Side-chain swaps in a nanobody designed against a single-stranded DNA-binding protein

The target was the single-stranded DNA-binding protein of a Chloroflexota bacterium.

Target sequence: MKRHNRVILDGLIQSVRTEVRRVGGEAVPAVHFQIATDAVEKGGVHPAVAYGRLAAEIVIFGEAAAEHNVPVEVTLDGWLRTVWREEAPASTVVAERVVFHLPSEVRAAAVARLSALLNGEGGSHATG

Starting nanobody, numbered sequentially along the chain: EVQLVESGGGLVQAGGSLRLSCVASGITLRSYSMAWYRQPPGNERDWVATIFLDKTAYADSVKGRFTVSRDNAKNTLYLQMNSLEPEDTATYYCWDNDNKIWGQGTLVTVSS

Predicted starting complex, target first:
């Protein structure tokens, strides 16, 4: 039996937070965010998470958008993951693909920033 | 073949410092995330520190004493270890999370 678990959302990414999660003895970087498809009082703000390259893209494109004062408008494709905790389940959208709808100058700035981080110019550093 | 090669391990007295390096031999394709793990004698490999883009995270046992950093132009990951304790004795491994590559390890021994 084929069963589908797919979510497609058009909205704004907000509240981006990076954490390192422990999964089976492995520490995995995760980027948590919200995608707002409608007002919060209408239940239109959805928790989401991304991993890997997509997680890095969300952070970098978000920073570039913030520098240019533009919203992070996206189309997100993913699936719904629910963790059953105590009496209340918590559902999170796991992002698999994101299309960023940003002005080309913002997109270029994001690409340049990513390239600089990966090539070491002004790049990664320790924080306490 | 691409390999990660750690160096800088050795014997140090408690309270001392060491700086570990991890250099990719060959060309490592872009990596957004790298980490340090350690394996104490007779124990499982345990997470120490991660760098993801320009963000860092640390295990509670090393927070405030260890600093992870990298120089992507030199394709090198660093771990600065200060205020070392005997419990820090372990083989330290470099991990490239995006390419799923382990280094060979470098032994750190902290004597009292």
């Amino acid at each position: 039996m084929k069963r589908h678990n797919r979510v497609i959302l058009d909205g704004l990414i907000q509240s981006v937070r990076t954490e390192v999660r422990r999964v089976g003895g492995e520490a995995v970087p995760a980027v948590h965010f919200q995608i707002a498809t409608d007002a919060v009082e209408k239940g239109g703000v959805h928790p989401a998470v991304a991993y890997g390259r997509l997680a890095a893209e969300i952070v970098i494109f978000g920073e570039a958008a913030a520098e240019h004062n533009v919203p992070v408008e996206v189309t997100l494709d993913g699936w719904l993951r629910t963790v059953w905790r105590e009496e209340a389940p918590a559902s999170t959208v796991v992002a698999e693909r994101v299309v960023f709808h940003l002005p080309s100058e913002v997109r270029a700035a994001a690409v340049a920033r990513l390239s600089a981080l990966l090539n070491g110019e002004g790049g990664s550093h320790a924080t306490g | 073949e691409v390999q990660l090669v750690e160096s800088g391990g050795g014997l140090v007295q408690a309270g001392g410092s060491l700086r570990l390096s991890c250099v990719a031999s060959g060309i490592t394709l872009r990596s957004y995330s790298m980490a340090w793990y350690r394996q104490p004698p007779g124990n499982e490999r345990d997470w120490v520190a991660t760098i993801f883009l320009d963000k860092t995270a640390y295990a509670d046992s090393v927070k405030g004493r260890f600093t992870v950093s990298r120089d992507n132009a030199k394709n090198t990951l660093y771990l600065q270890m200060n205020s070392l304790e005997p419990e820090d004795t372990a083989t330290y491994y470099c991990w490239d999370n995006d390419n799923k590559i382990w280094g060979q390890g470098t032994l750190v021994t902290v004597s009292s």

All structures were modeled, and the effects on binding are predictions that no experiment has checked.

(1) The first variant combined Leu29→Ser in CDR1 with Lys55→Arg in CDR2 and scored above the starting design. Neither leucine nor serine at position 29 held a steady contact with the target. Lys55 had formed a salt bridge with target Glu63, and arginine kept that bridge while also packing against target Thr18. Elsewhere, binder Asp98 came to rest against target Arg53. The gain could not be assigned to either swap alone, and both were carried forward in the current lead.

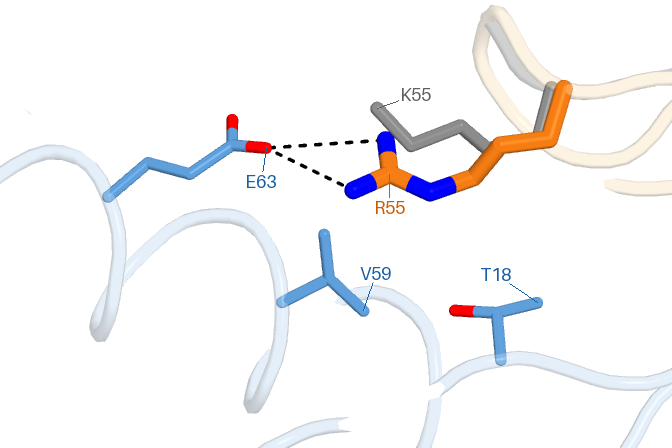
Lys55→Arg beside target Thr18, Val59 and Glu63, with the old side chain in gray, the new one in orange and target residues in blue. Here and below, any dashes link polar atoms that lie close in one sampled model; the text follows the consensus of the predictions, so the two can differ.

(2) Tyr32→Lys in CDR1 ranked far lower than the current lead. The tyrosine had lain against target Arg53, Ala56, Leu114 and Leu118, whereas lysine reached only Ala56. A flexible, charged chain was probably a poor substitute for a ring on this partly nonpolar surface, especially near an arginine. A hydrogen bond from binder Arg30 to target Asn119 and a salt bridge from binder Lys100 to target Glu26 appeared but did not compensate.

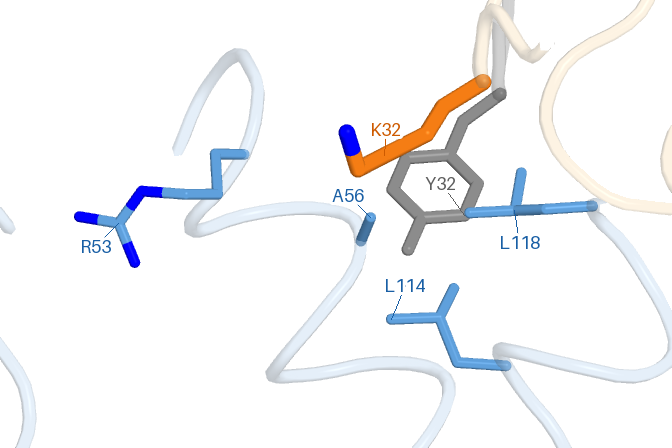
Tyr32→Lys with target Arg53, Ala56, Leu114 and Leu118.

(3) Ser33→Tyr in CDR1 was predicted to be severely damaging. The serine had only grazed target Pro29, and with tyrosine the nanobody could not be placed reliably on the target. There may have been too little room for a ring, although no dependable contacts were available to show this.

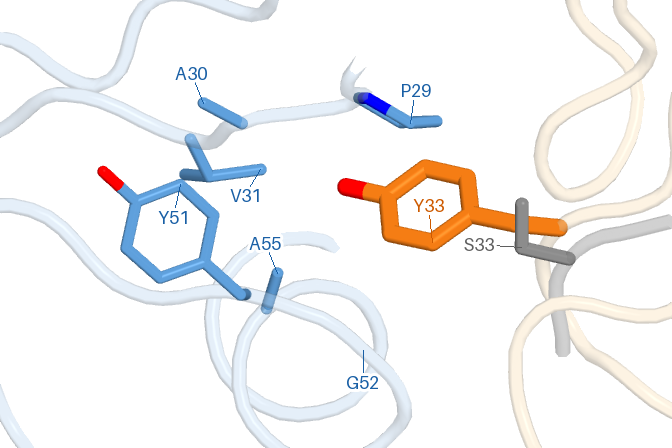
Ser33→Tyr among target residues including Pro29, Val31, Tyr51 and Ala55.

(4) A variant carrying Arg30→Leu in CDR1 and Leu53→Tyr in CDR2 scored far below the current lead. Arg30 had hydrogen-bonded to the backbone of target Leu117 and leaned on Leu118, while binder Leu53 had covered a hydrophobic patch formed by target Ala56, Val59 and Ile60. The modeled binding arrangement became uncertain, and this variant did not separate the effects of its swaps.

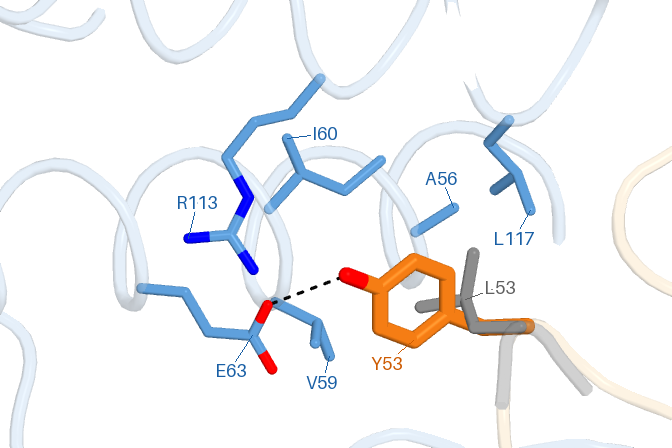
Leu53→Tyr from the paired swap, with target Ala56, Val59, Ile60, Glu63, Arg113 and Leu117.

(5) Leu53→Tyr on its own underperformed in silico by a wide margin. Tyrosine stayed against target Val59 and Ile60, reached Leu117 and hydrogen-bonded to Glu63, but it lost the leucine's contact with Ala56. Binder Thr56 picked up target Ala126, and binder Asp54 now lay close to the like charge of target Glu63. The snug fit of leucine apparently mattered more than the added contacts. This swap was sufficient to account for a large drop in variant 4, leaving the effect of Arg30→Leu unknown.

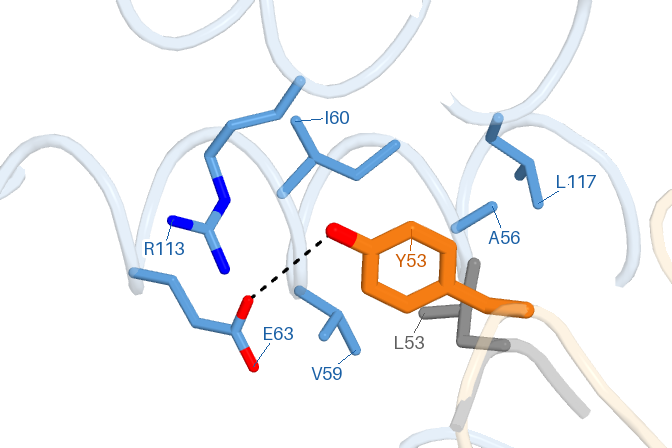
Leu53→Tyr as a single swap, with target Ala56, Val59, Ile60, Glu63, Arg113 and Leu117.

(6) Asp98→Glu in CDR3 outperformed the current lead in silico. Aspartate had merely rested against target Arg53, whereas glutamate formed a salt bridge with it. The extra methylene probably gave the carboxylate the reach to pair with the guanidinium group. Binder Tyr32 also gained contact with target Gly52 and gave up Leu114 and Leu118, and binder Tyr37 stopped packing against target Glu26. This variant became the current lead.

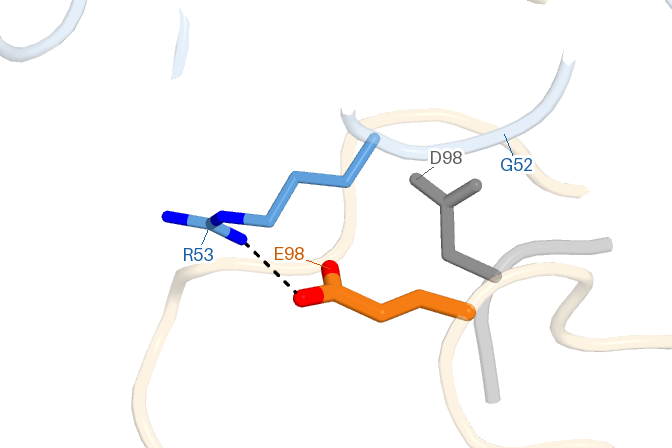
Asp98→Glu next to target Gly52 and Arg53.

(7) With Glu98→Gly, the design ranked far lower. The salt bridge to target Arg53 disappeared, glycine made no lasting contact in its place, and the nanobody shifted on the target. Together with variant 6, this suggested that the charge pair helped anchor CDR3, although the added flexibility of glycine may also have contributed.

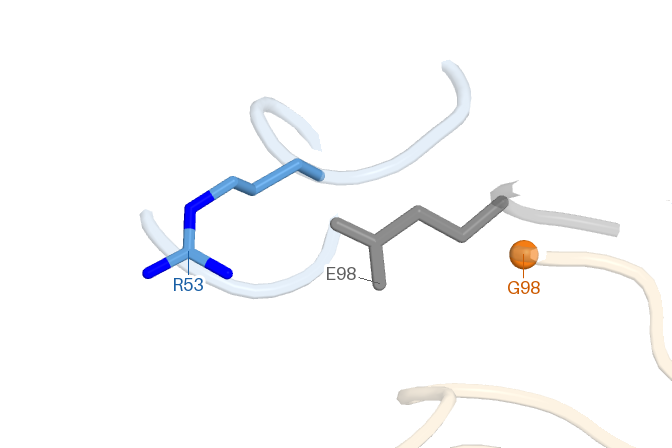
Glu98→Gly next to target Arg53.

(8) Tyr32→Asn scored below the current lead. Tyrosine had spanned target Gly52, Arg53 and Ala56, and the shorter amide retained only Ala56. Binder Asn97 gained packing against target Pro29, as did binder Glu98 against target Arg53, without making up the difference. Since neutral asparagine fell short as lysine had, loss of the ring's broad surface was the likely common cause.

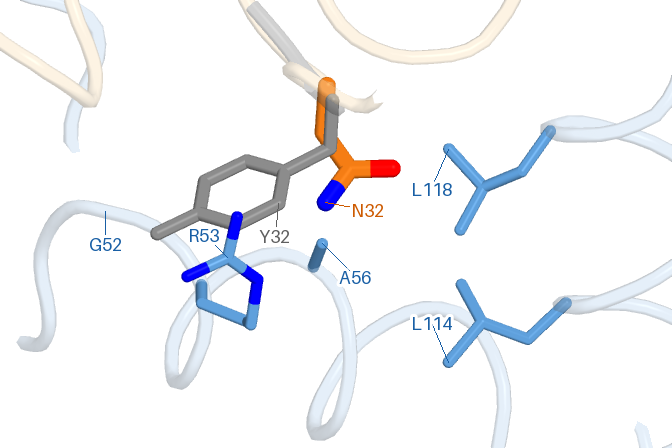
Tyr32→Asn with target Gly52, Arg53, Ala56, Leu114 and Leu118.

(9) The adjacent CDR2 swaps Leu53→Asp and Asp54→Asn were together predicted to be highly damaging. In the current lead, Leu53 sat against target Ala56, Val59, Ile60 and Leu117, while binder Asp54 had no consistent partner. The variant yielded no trustworthy model of the complex. Placing a carboxylate on a hydrophobic patch was a plausible cause, but the swap at position 54 could not be excluded.

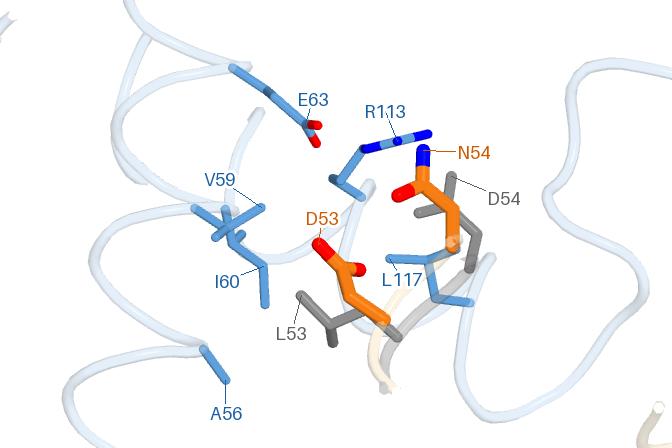
Leu53→Asp and Asp54→Asn laid onto the earlier design's pose, with target Ala56, Val59, Ile60, Glu63, Arg113 and Leu117.

(10) Ser33→Tyr, now in the background containing Glu98, again scored far below the current lead. This time the complex could be modeled. Where serine had only brushed target Pro29, tyrosine packed against it and hydrogen-bonded to the backbone of target Ala27. These seemingly favorable contacts did not explain the loss, but the repeated result suggested that the position was ill suited to a bulky ring.

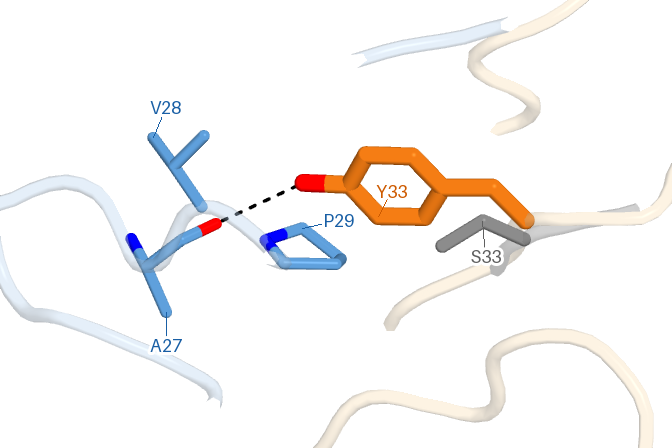
Ser33→Tyr alongside target Ala27, Val28 and Pro29.

(11) Combining Arg30→Tyr with Tyr32→Phe gave a variant that ranked far lower. Tyr30 lay against target Leu118, as arginine had. Phe32 kept target Arg53 and Ala56 but exchanged Gly52 for Leu114 and Leu118, and the salt bridge between binder Glu98 and target Arg53 was lost. That indirect loss may have driven the decline, though neither swap could be singled out.

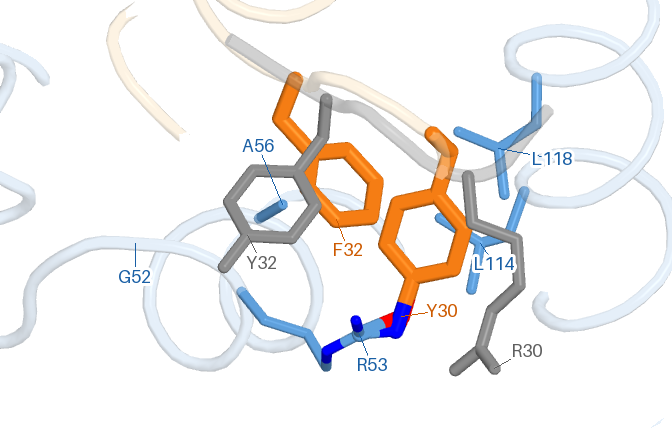
Arg30→Tyr and Tyr32→Phe with target Gly52, Arg53, Ala56, Leu114 and Leu118.

(12) Arg30→Glu heavily underperformed the current lead in silico. Arginine had rested on target Leu118, and after the charge reversal no well-defined binding arrangement emerged. Leu118 lies near the C-terminal end of a target helix, where exposed backbone carbonyls tend to disfavor a nearby negative charge, which offered one possible explanation.

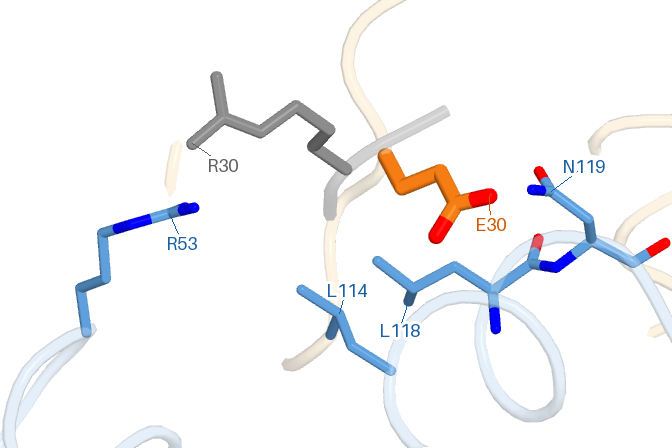
Arg30→Glu laid onto the earlier design's pose, with target Arg53, Leu114, Leu118 and Asn119.

(13) Ala57→Phe in CDR2 was predicted to be advantageous. Alanine had touched only target Val20, whereas the phenyl ring extended along Thr18, Glu19 and Val20 of the same strand. It probably covered surface that a methyl group had left open. Binder Arg30 also gained packing against target Asn119. The swap was retained, and this variant became the current lead.

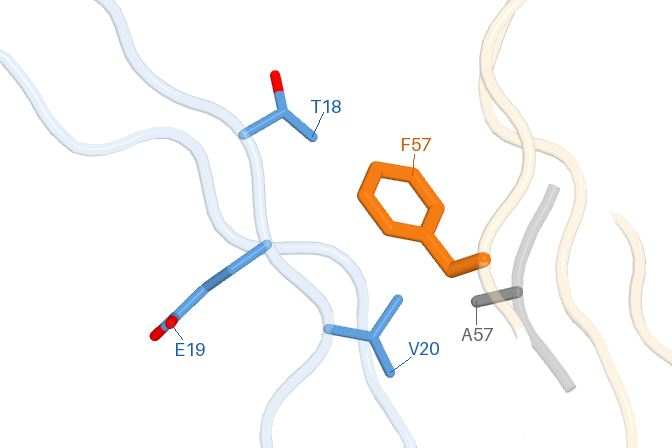
Ala57→Phe beside target Thr18, Glu19 and Val20.

(14) Arg55→Lys, a return to the starting residue, ranked about level with the current lead and was not adopted. Lysine preserved the salt bridge to target Glu63 but lost the packing against Thr18. Either basic side chain thus appeared adequate, and the Thr18 contact first seen in variant 1 seemed to add little, at least with binder Phe57 present.

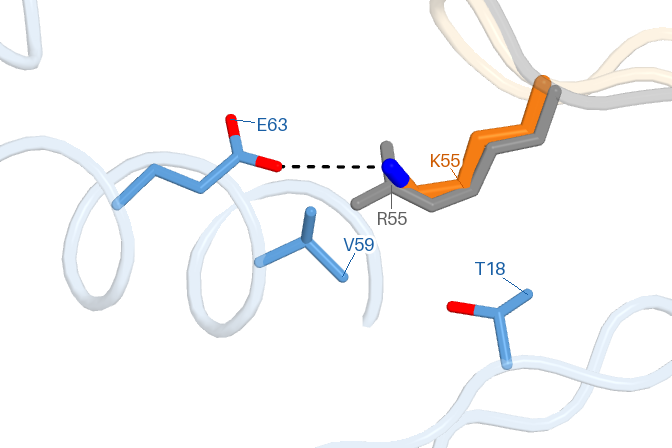
Arg55→Lys with target Thr18, Val59 and Glu63.

(15) The pair Tyr32→Gly and Arg55→Val scored far below the current lead. Glycine lost the tyrosine's contacts with target Gly52, Arg53 and Ala56. Valine gave up target Thr18 and the Glu63 salt bridge, settling on Ala56, Val59 and Ile60 as the nanobody moved. In the new orientation, binder Phe52 met target Gly52 and Arg53, and binder Phe57 met target Pro29. Meanwhile, binder Arg30 no longer packed against target Leu118 and Asn119, nor binder Thr50 against target Val20. Removing a ring and a charge pair together probably unseated the interface, though their shares were unresolved.

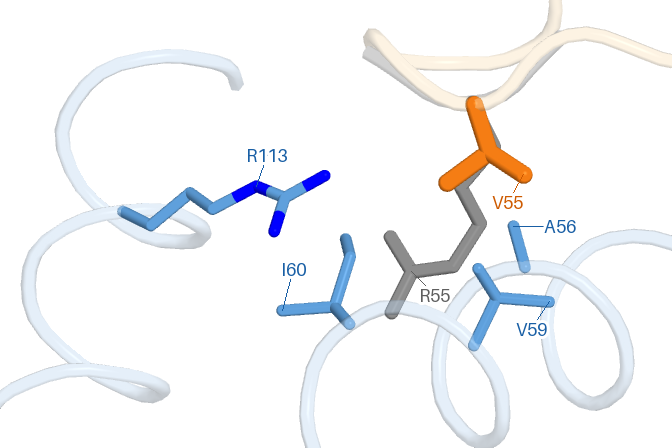
Arg55→Val with the old binder laid onto the new pose, showing target Ala56, Val59, Ile60 and Arg113.

(16) Ser31→Thr in CDR1 was predicted to be tolerated, with essentially no change in rank. Both side chains made only glancing contact with target Leu118, so the added methyl group apparently had little to engage. The current lead kept serine.

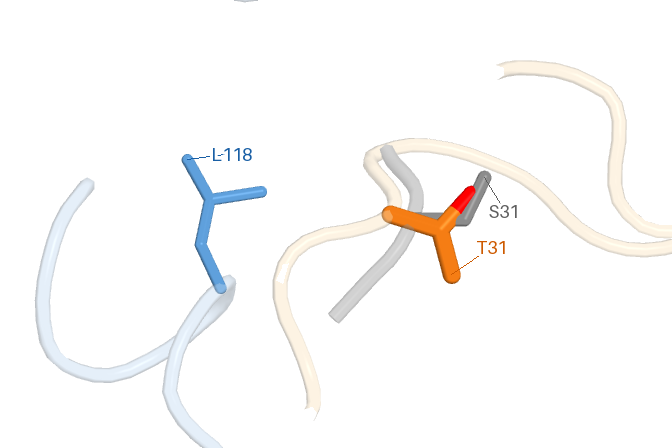
Ser31→Thr near target Leu118.

(17) Arg30→Trp scored on a par with the current lead. Arginine had packed against target Leu118 and Asn119 and hydrogen-bonded to the Asn119 backbone. Tryptophan stayed on Leu118, and its main chain formed a hydrogen bond with that residue's backbone. A positive charge therefore seemed dispensable here, even though a negative one had fared poorly. Arginine was retained.

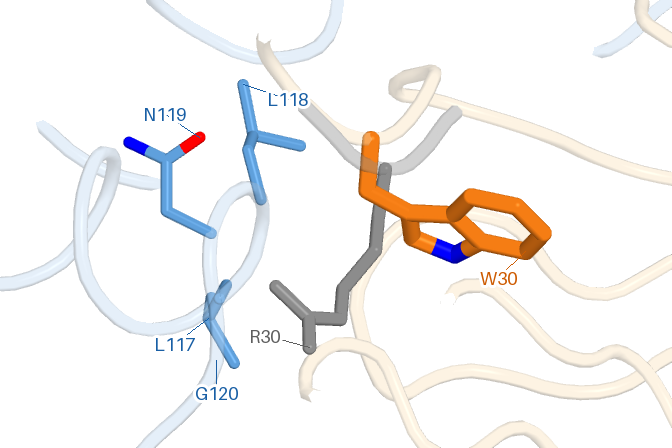
Arg30→Trp with target Leu117, Leu118, Asn119 and Gly120.

(18) Ser29→Gln ranked neither clearly higher nor lower and was not carried forward. Serine had skimmed target Arg53, and the longer glutamine also brushed Leu118 and Asn119 without engaging any of them firmly. This was consistent with a position at the rim of the interface.

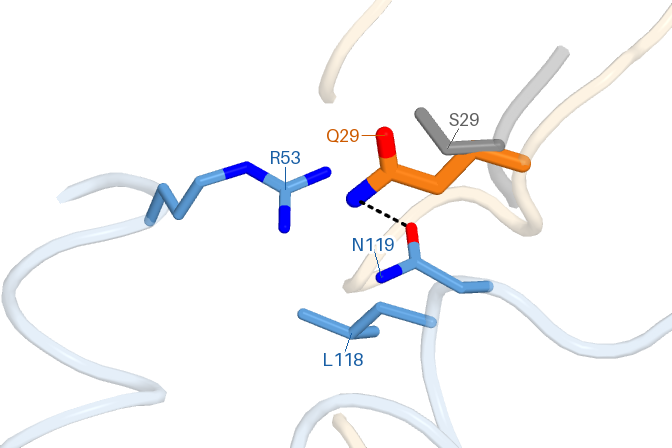
Ser29→Gln near target Arg53, Leu118 and Asn119.

The best design overall was variant 13, which carried Leu29→Ser, Lys55→Arg, Ala57→Phe and Asp98→Glu. It ranked far higher than the starting nanobody, and its interface was predicted with confidence.

Final sequence: EVQLVESGGGLVQAGGSLRLSCVASGITSRSYSMAWYRQPPGNERDWVATIFLDRTFYADSVKGRFTVSRDNAKNTLYLQMNSLEPEDTATYYCWDNENKIWGQGTLVTVSS

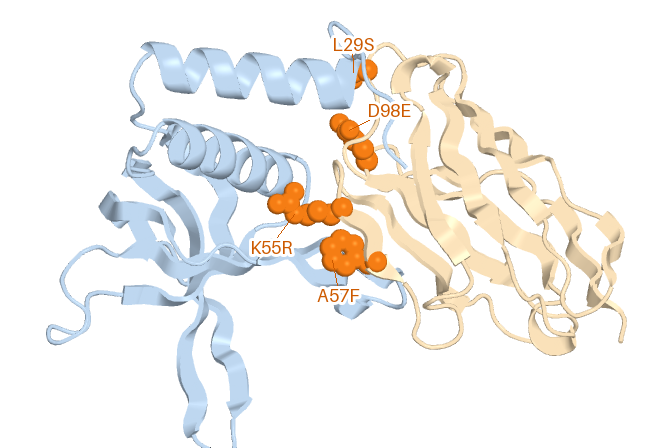
The whole final complex, with the target in pale blue, the binder in pale orange and the side chains that differ from the start as orange spheres.

Taken together, the predictions favored a hydrophobic center flanked by salt bridges. The center called for leucine at binder position 53 against target Ala56, Val59 and Ile60, tyrosine at 32 over target Gly52, Arg53 and Ala56, and phenylalanine over alanine at 57 along target Thr18 to Val20. Binder Phe52, Trp47 and Thr50 added packing, and binder Tyr37 and Asn72 hydrogen-bonded to the target backbone, but none of these was varied. Around the center, the models preferred glutamate at 98 to reach target Arg53 and accepted either arginine or lysine at 55 opposite target Glu63. The final model also paired binder Lys100 with target Glu26 and binder Asp54 with target Arg113, although neither bridge was tested in isolation.

Binder positions 29 and 31 tolerated the polar swaps tried, and position 30 accepted arginine or tryptophan. The predictions disfavored glutamate at 30, lysine or asparagine at 32, tyrosine at 33 or 53, and glycine at 98. They favored extending a side chain where it could complete a charge pair or cover open strand surface, while preserving the close fit of the center.